# Shaping a minibinder for a thioredoxin family protein

A tyrosine on a β-strand marks this site on a thioredoxin family protein from Actinomycetes. The site also takes in several leucines, a neighboring helix and loops.

Target sequence: MAVDSQMVELGTPAPDFTLPSVTTGEQVSLKDFDDAPALLVVFLSNHCPYVRHLESQLGTVTANLARVGLATVAISSNDVINYPEDAPERLVDQIGRAGFVFPYLYDASQEAARAYRAACTPDFFLYDRGRLLAYRGAMRSGGSP

Starting 80-residue binder: DEEKERDKKFLEKVLRVLIEEMEEVEESDDPEDFMLLIFLFPAFLHLYKKVTADDDDDDNEKVEEYEFVLRKSMLKLASQ

The two are predicted to dock like this:
Amino acid sequence: MAVDSQMVELGTPAPDFTLPSVTTGEQVSLKDFDDAPALLVVFLSNHCPYVRHLESQLGTVTANLARVGLATVAISSNDVINYPEDAPERLVDQIGRAGFVFPYLYDASQEAARAYRAACTPDFFLYDRGRLLAYRGAMRSGGSP
Amino acid sequence: DEEKERDKKFLEKVLRVLIEEMEEVEESDDPEDFMLLIFLFPAFLHLYKKVTADDDDDDNEKVEEYEFVLRKSMLKLASQ
């Protein structure tokens, strides 16, 4: 279980993905967001207490940002054997409870998490129009000073 | 160019939304209500600075205004 962010240089291209939406089962890809002037990619989980704490505000804020044109997509990459609360049905419960309006995708193989170098949840990646990384940050428990 | 101008205006709208969200929680005594916002605002401000990096005095004034808003929010959070 990795909780530390891995370094990814700003300006790095967004890795491709094609992953199923937990609500519709349809495959969603990076190119589906091509029309948006910026893309926020967020690694989330249902079990994580830090995500649970902020999820309602995240839902409200990203809904308001969607109205001005921001695309947001969330990915859950946790192994559901070790984290049954992160099974796709539980992510659907989270969507309803938190008011998420963005696609929530399921990365069963963890290939997207590895490609993005996502290390924890929540882990935020902001991409510009050219899908180059403009900002990366993770929110995690303060075991450090 | 015309696309760069649209991106700049998009980011100004984003930053305005985030400022409004920060104002909504300004009366809160719970520092947790600020955490997502003080995380996202610098992210979009950084992108705005990149889009406007080559630009005129009006854009620099907007960057300074946004930086003031962030500093004010951080100082309020720290003062408690």
């Amino acid at each position: 279980m990795a909780v530390d962010s891995q370094m990814v240089e700003l300006g790095t291209p967004a890795p491709d993905f094609t992953l199923p939406s937990v609500t519709t089962g349809e495959q969603v890809s990076l190119k589906d967001f091509d029309d948006a002037p910026a893309l926020l990619v967020v690694f989330l989980s249902n079990h994580c207490p830090y995500v649970r704490h902020l999820e309602s505000q995240l839902g409200t804020v990203t809904a308001n940002l969607a109205r001005v044109g921001l695309a947001t997509v969330a990915i859950s990459s946790n192994d559901v054997i070790n984290y049954p609360e992160d099974a796709p049905e539980r992510l659907v419960d989270q969507i309803g409870r938190a008011g998420f309006v963005f696609p929530y995708l399921y990365d069963a193989s963890q290939e997207a998490a590895r490609a993005y170098r996502a290390a924890c949840t929540p882990d935020f990646f902001l991409y510009d129009r050219g899908r180059l990384l403009a900002y990366r940050g993770a929110m995690r428990s303060g075991g450090s000073p | 160019d015309e696309e760069k101008e649209r991106d700049k205006k998009f980011l100004e709208k984003v930053l305005r939304v985030l400022i409004e969200e920060m104002e909504e929680v300004e009366e809160s005594d719970d520092p947790e209500d600020f955490m997502l916002l003080i995380f996202l605002f610098p992210a979009f401000l950084h992108l705005y600075k990149k889009v406007t990096a080559d630009d005129d005095d009006d854009d620099n004034e907007k960057v300074e205004e946004y930086e003031f808003v962030l500093r004010k929010s951080m100082l309020k959070l720290a003062s408690q």

All structures and outcomes here are computed, and no binder has been made or tested. Target residues appear in three-letter form (Tyr135), while binder residues are spelled out (leucine 47). The binder's first helix supplies positions 3 to 25 below, and its second supplies 32 to 50. Each mutant is built on and compared with the current lead, initially the starting binder.

## Mutant 1

Glutamate 3 pairs with Arg129, phenylalanine 10 covers Pro37, Ala38 and Val68 through Leu70, leucine 18 touches Leu65, and leucine 47 meets Leu126, Asp128 and Ala134. What follows from glutamate 3 to lysine, phenylalanine 10 to alanine, leucine 18 to glutamate and leucine 47 to phenylalanine?

The calculation strongly disfavors this mutant and cannot place it reliably. Charge repulsion and disrupted nonpolar packing may both contribute.

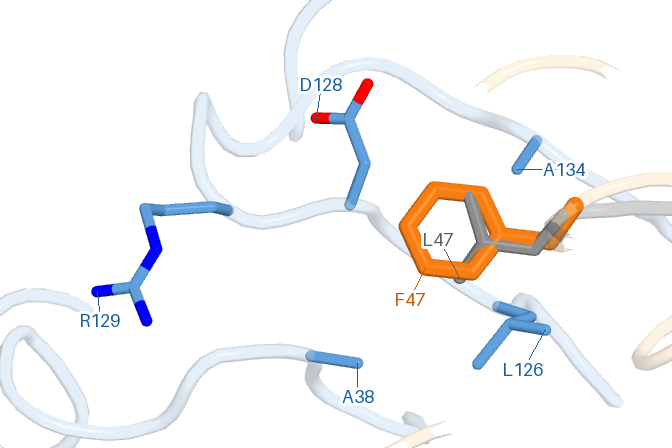
Leucine 47 to phenylalanine, overlaid on the earlier pose near Leu126 and Ala134, with the old side chain gray, the new orange and the target blue. These views use one predicted model apiece and draw its polar contacts as dashes; the description keeps to bonds found in a majority of the models.

## Mutant 2

At the same Arg129 salt bridge and Pro37 patch, what do glutamate 3 to tyrosine and phenylalanine 10 to methionine do?

The calculation has no preference. Tyrosine rests against Arg129, and methionine reaches Pro37 and Gly69. Neither this salt bridge nor the phenylalanine ring seems essential.

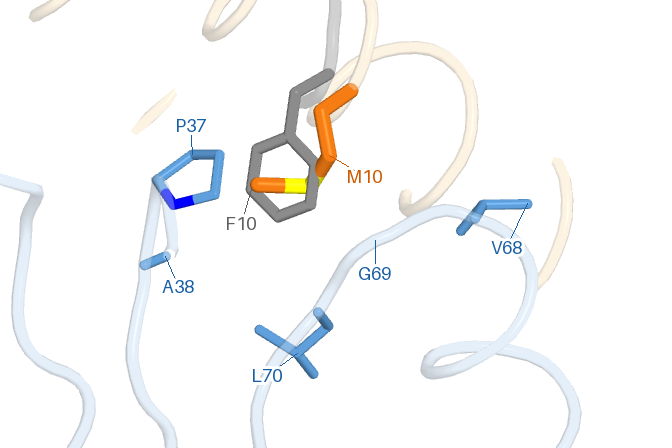
Phenylalanine 10 to methionine beside Pro37 and Gly69.

## Mutant 3

Aspartate 7 pairs with Arg129, glutamate 21 meets Val61 and Asn64, and alanine 43 and histidine 46 touch Tyr135, the histidine also bonding to Ala134's backbone. How do aspartate 7 to asparagine, glutamate 21 to valine, alanine 43 to lysine and histidine 46 to asparagine fare?

They are heavily disfavored. Asparagine 7 hydrogen-bonds to Arg129, but positions 21 and 46 nearly lose contact. Lysine lies against Tyr135, where burying a charge could be costly.

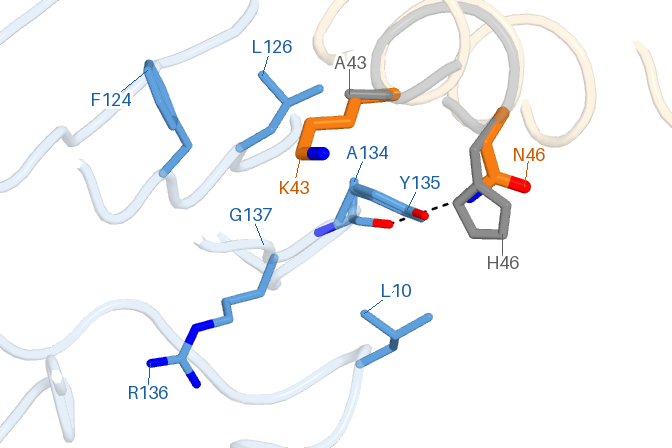
Alanine 43 to lysine and histidine 46 to asparagine near Ala134 and Tyr135.

## Mutant 4

Phenylalanine 10 covers the Pro37 patch, and leucine 36 sits among Gln57, Leu58, Val61 and Phe124. What about phenylalanine 10 to tyrosine with leucine 36 to lysine?

The pair is strongly disfavored. Tyrosine keeps the ring's contacts and hydrogen-bonds to Leu70's backbone, whereas lysine touches only Leu54. Vacating a largely nonpolar pocket probably hurts.

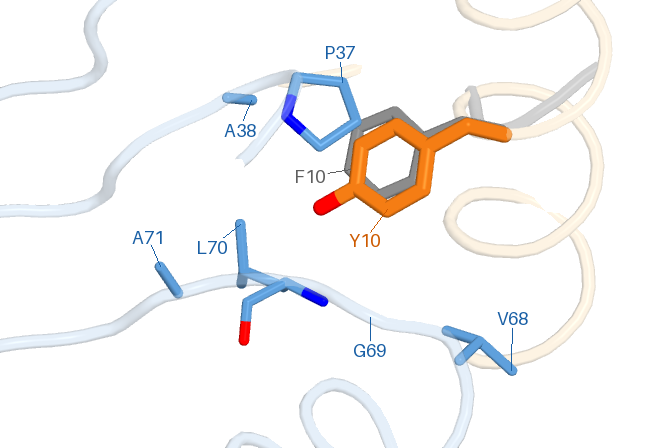
Phenylalanine 10 to tyrosine near Pro37 and Leu70.

## Mutant 5

Glutamate 32 bonds to His53, methionine 35 grazes Met139, and positions 10 and 43 face Pro37 and Tyr135. What comes of phenylalanine 10 to leucine, glutamate 32 to aspartate, methionine 35 to phenylalanine and alanine 43 to leucine?

The result is a draw. Aspartate keeps the bond, phenylalanine 35 packs against Met139 and leucine 43 adds Leu126. These gains may offset leucine 10's smaller footprint.

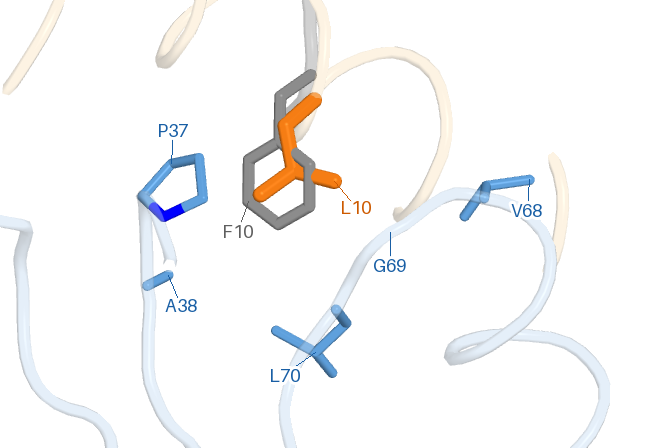
Phenylalanine 10 to leucine beside Pro37 and Gly69.

## Mutant 6

Leucine 40 touches Phe124, and leucine 47 rests on Leu126, Asp128 and Ala134. What happens with leucine 40 to arginine and leucine 47 to tyrosine?

The calculation disfavors them by a wide margin. Arginine makes little contact, while tyrosine trades Leu126 for backbone hydrogen bonds to Pro37 and Arg129. Polar groups seem poor replacements for this nonpolar packing.

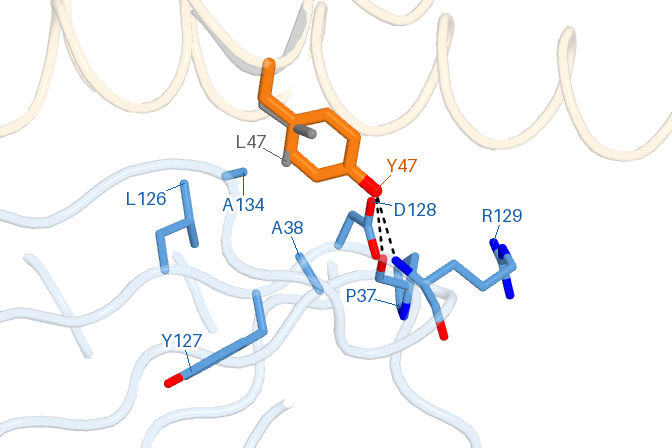
Leucine 47 to tyrosine among Pro37, Leu126 and Arg129.

## Mutant 7

Glutamate 32 meets His53, phenylalanine 39 spans Phe124 and Gly137 through Met139, phenylalanine 44 touches Leu70 and Leu126, and lysine 50 has no steady partner. How do glutamate 32 to aspartate, phenylalanine 39 to methionine, phenylalanine 44 to glycine and lysine 50 to arginine compare?

They are neither favored nor disfavored. Aspartate holds His53, methionine keeps Phe124, and arginine forms a salt bridge with Asp128, perhaps compensating for the packing glycine loses.

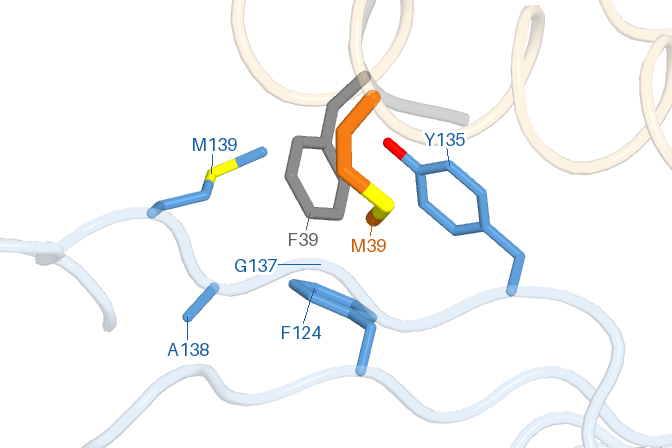
Phenylalanine 39 to methionine near Phe124 and Gly137.

## Mutant 8

Valine 14 touches Leu65 and phenylalanine 39 covers Phe124, while lysine 50 and third-helix asparagine 60 lack steady partners. What results from valine 14 to alanine, phenylalanine 39 to leucine, lysine 50 to arginine and asparagine 60 to glutamine?

This mutant is favored by the calculation and becomes the current lead. Leucine preserves the ring's contacts and arginine pairs with Asp128, while alanine and glutamine touch little or nothing. The salt bridge may help, though it brought no net gain in mutant 7.

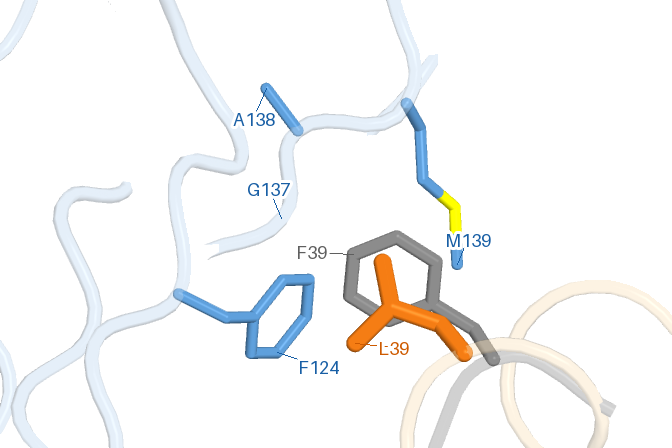
Phenylalanine 39 to leucine against Phe124 and Met139.

## Mutant 9

Glutamate 32 now only brushes His53, and third-helix lysine 72 has no steady contact. Do glutamate 32 to aspartate and lysine 72 to arginine matter?

The calculation sees little difference. Aspartate touches His53 and arginine finds no partner, so the interface hardly changes.

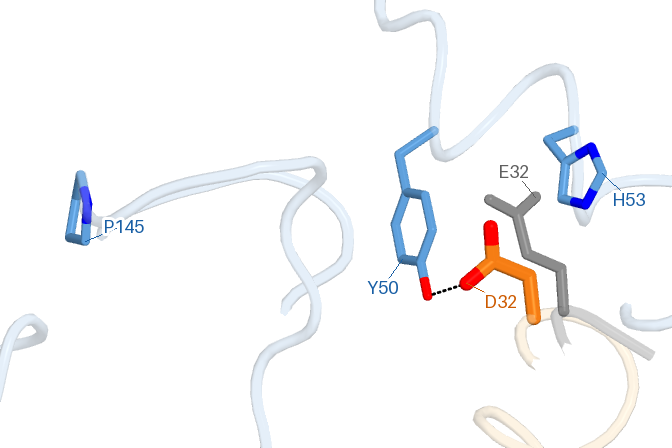
Glutamate 32 to aspartate near Tyr50 and His53.

## Mutant 10

Aspartate 7 pairs with Arg129, leucine 40 grazes Phe124, and alanine 43 and histidine 46 flank Tyr135. What about aspartate 7 to tyrosine, leucine 40 to valine, alanine 43 to phenylalanine and histidine 46 to tyrosine?

The set is disfavored. Phenylalanine gains contacts, including Ala38 and Leu126, but both Arg129 salt bridges and the Ala134 backbone bond disappear. The added bulk may disturb the fit.

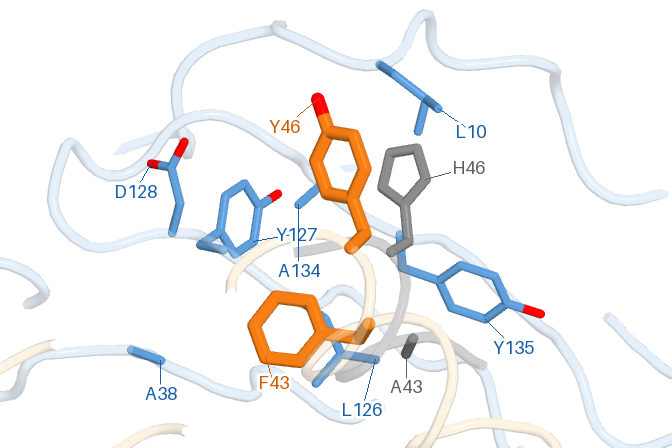
Alanine 43 to phenylalanine and histidine 46 to tyrosine near Leu126, Ala134 and Tyr135.

## Mutant 11

Phenylalanine 10 covers the Pro37 patch, valine 17 meets Asn64, Leu65 and Val68, leucine 39 covers Phe124, and histidine 46 bonds to Ala134. What follows from phenylalanine 10 to valine, valine 17 to methionine, leucine 39 to lysine and histidine 46 to aspartate?

The calculation strongly disfavors them. Positions 10 and 17 lose Val68, aspartate makes scant contact, and lysine retains only Met139. A charge at 39, where leucine and methionine fit, is a plausible cause.

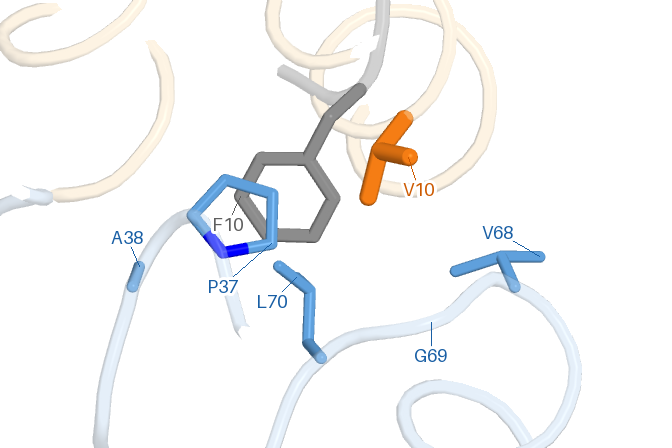
Phenylalanine 10 to valine near Pro37 and Leu70.

## Mutant 12

Lysine 13, valine 17 and leucine 18 line the target helix at Leu65 and Val68, and glutamate 32 grazes His53. How do lysine 13 to arginine, valine 17 to arginine, leucine 18 to phenylalanine and glutamate 32 to lysine fare?

This mutant is disfavored. Positions 13 and 18 keep their partners and lysine 32 meets His53 and Gln57. Arginine 17 retains only Asn64, suggesting that it suits the nonpolar helix face poorly.

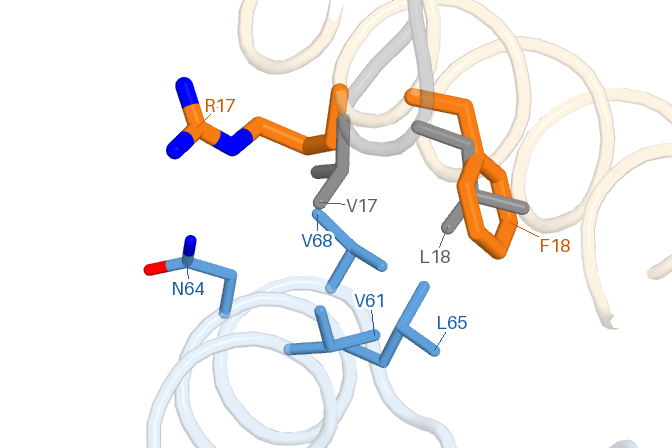
Valine 17 to arginine and leucine 18 to phenylalanine near Asn64 and Leu65.

## Mutant 13

Glutamate 21 hydrogen-bonds to Asn64, and histidine 46 to Ala134's backbone. What do glutamate 21 to alanine and histidine 46 to aspartate do?

The calculation is indifferent. Both new residues make only faint contact, so these bonds appear dispensable, and aspartate 46 alone is unlikely to explain mutant 11.

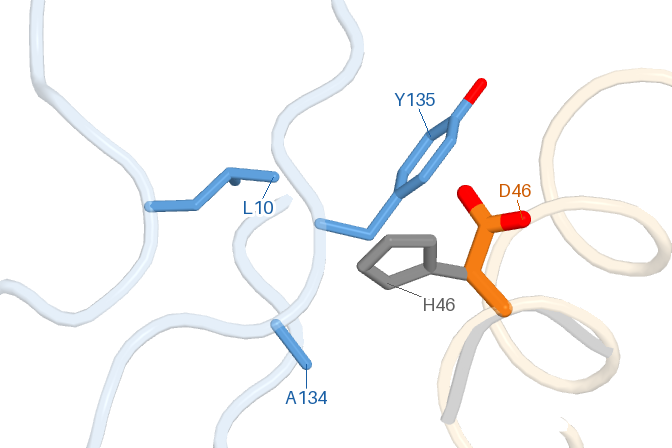
Histidine 46 to aspartate near Ala134 and Tyr135.

## Mutant 14

Glutamate 32 skims His53, and proline 42 rests on Tyr135. What comes of glutamate 32 to aspartate with proline 42 to glutamate?

The calculation favors the pair, which joins the current lead. Aspartate hydrogen-bonds to Tyr50 and His53, and glutamate to Tyr135. Removing proline may also steady the helix. Since aspartate 32 brought no gain in earlier mutants, position 42 or the combination probably matters.

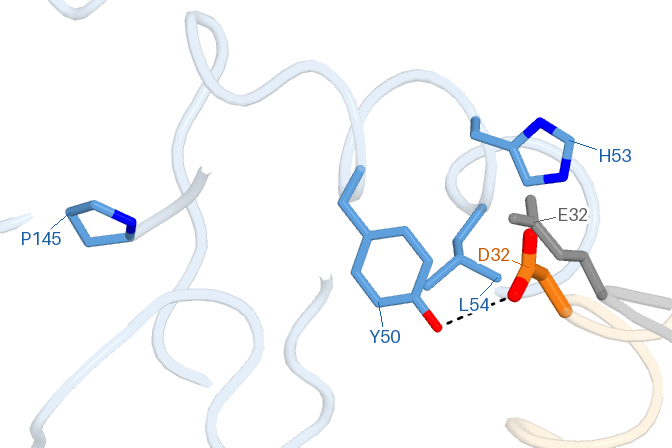
Glutamate 32 to aspartate beside Tyr50 and His53.

## Mutant 15

Aspartate 33 touches Gln57, methionine 35 Met139, phenylalanine 44 Leu65, Leu70 and Leu126, and histidine 46 Tyr135. What about aspartate 33 to glutamate, methionine 35 to glycine, phenylalanine 44 to methionine and histidine 46 to serine?

Neither design is favored. Glycine nearly loses Met139, but glutamate holds Gln57, methionine keeps Leu70 and Leu126, and serine reaches Tyr135, apparently preserving enough packing.

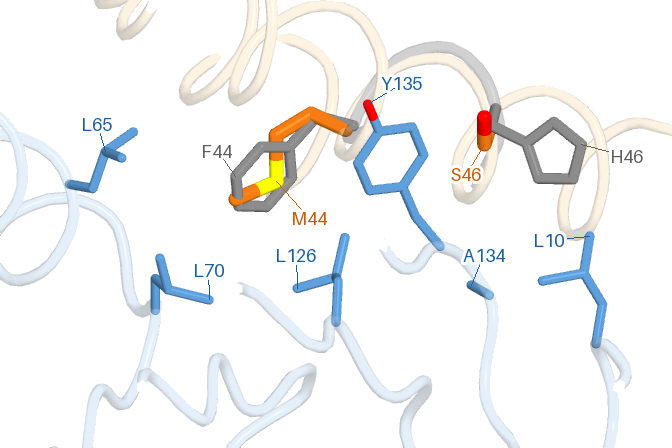
Phenylalanine 44 to methionine and histidine 46 to serine near Leu70, Leu126 and Tyr135.

## Mutant 16

Phenylalanine 10 covers the Pro37 patch, glutamate 42 bonds to Tyr135, alanine 43 touches Leu126 and Tyr135, and arginine 50 pairs with Asp128. What results from phenylalanine 10 to valine, glutamate 42 to isoleucine, alanine 43 to arginine and arginine 50 to leucine?

The calculation disfavors this set. Arginine 43 bonds to Gly137's backbone, but valine covers less, and the polar links at 42 and 50 vanish. These losses probably outweigh the gain.

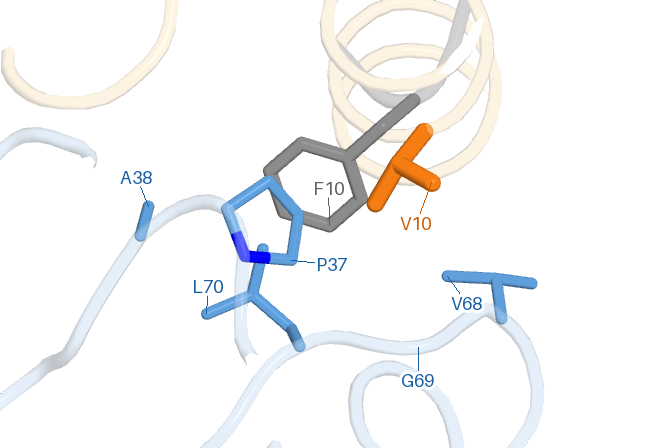
Phenylalanine 10 to valine beside Pro37 and Gly69.

## Mutant 17

Glutamate 3 pairs with Arg129, valine 25 and aspartate 33 border Gln57, and phenylalanine 44 spans Leu65, Leu70 and Leu126. How do glutamate 3 to methionine, valine 25 to alanine, aspartate 33 to glutamate and phenylalanine 44 to isoleucine compare?

They come out about even. Methionine still touches Arg129 and glutamate Gln57, while alanine detaches and isoleucine keeps only Leu126. Positions 3 and 44 again seem forgiving.

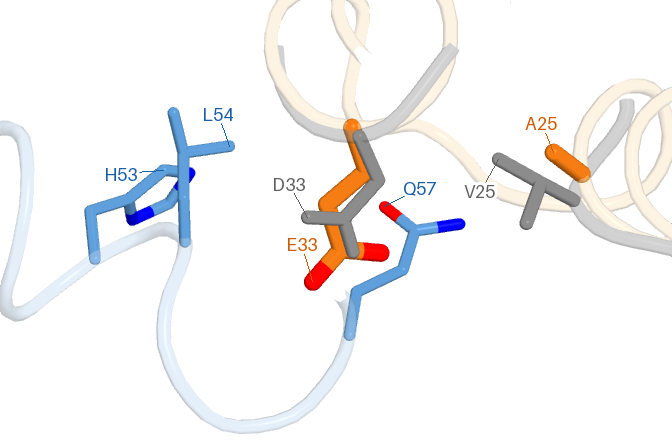
Aspartate 33 to glutamate and valine 25 to alanine near Gln57.

## Mutant 18

Phenylalanine 10 covers the Pro37 patch, and leucine 47 sits on Leu126, Asp128 and Ala134. What happens with phenylalanine 10 to tyrosine and leucine 47 to alanine?

The pair is disfavored by the calculation. Tyrosine loses Ala38 and Leu70, and alanine hardly reaches the target, probably leaving a gap. Either mutation could be responsible.

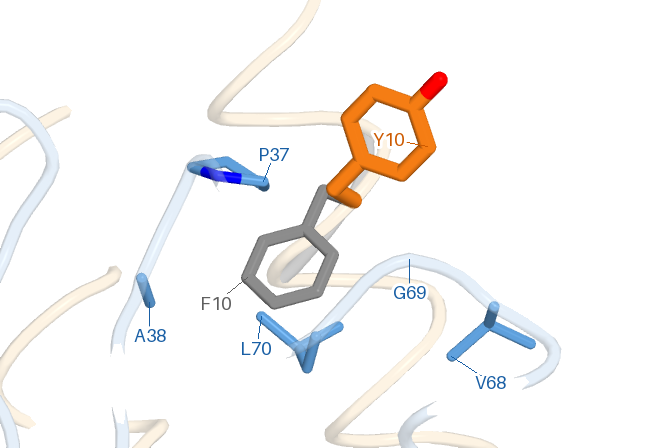
Phenylalanine 10 to tyrosine near Pro37 and Val68.

## The resulting binder

Mutant 14 is the overall best, with a confidently predicted interface. It carries valine 14 to alanine, glutamate 32 to aspartate, phenylalanine 39 to leucine, proline 42 to glutamate, lysine 50 to arginine and asparagine 60 to glutamine.

Final sequence: DEEKERDKKFLEKALRVLIEEMEEVEESDDPDDFMLLILLFEAFLHLYKRVTADDDDDDQEKVEEYEFVLRKSMLKLASQ

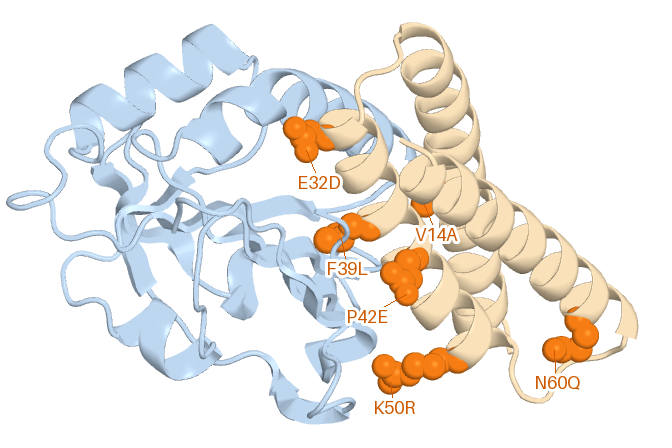
The final complex, with the target pale blue, the binder pale orange and changed side chains as orange spheres.

## What the target wants

The predictions favor a nonpolar core: leucines 36, 39 and 40 around Phe124, leucine 47 on Leu126, and valine 17 and leucine 18 along Leu65. At the Pro37 patch, position 10 accepts phenylalanine, methionine or leucine, and beside Tyr135, position 43 accepts alanine or leucine.

Around that core, they favor aspartate 32 facing Tyr50 and His53, glutamate 42 facing Tyr135, and arginine 50 facing Asp128. Positions 3, 21, 33, 35, 44 and 46 tolerate substitution.

The features to avoid, each seen only alongside other mutations, are charges at 17, 18, 36, 39, 40 or 43, an aromatic ring at 43 or 47, alanine at 47, and alanine, valine or tyrosine at 10.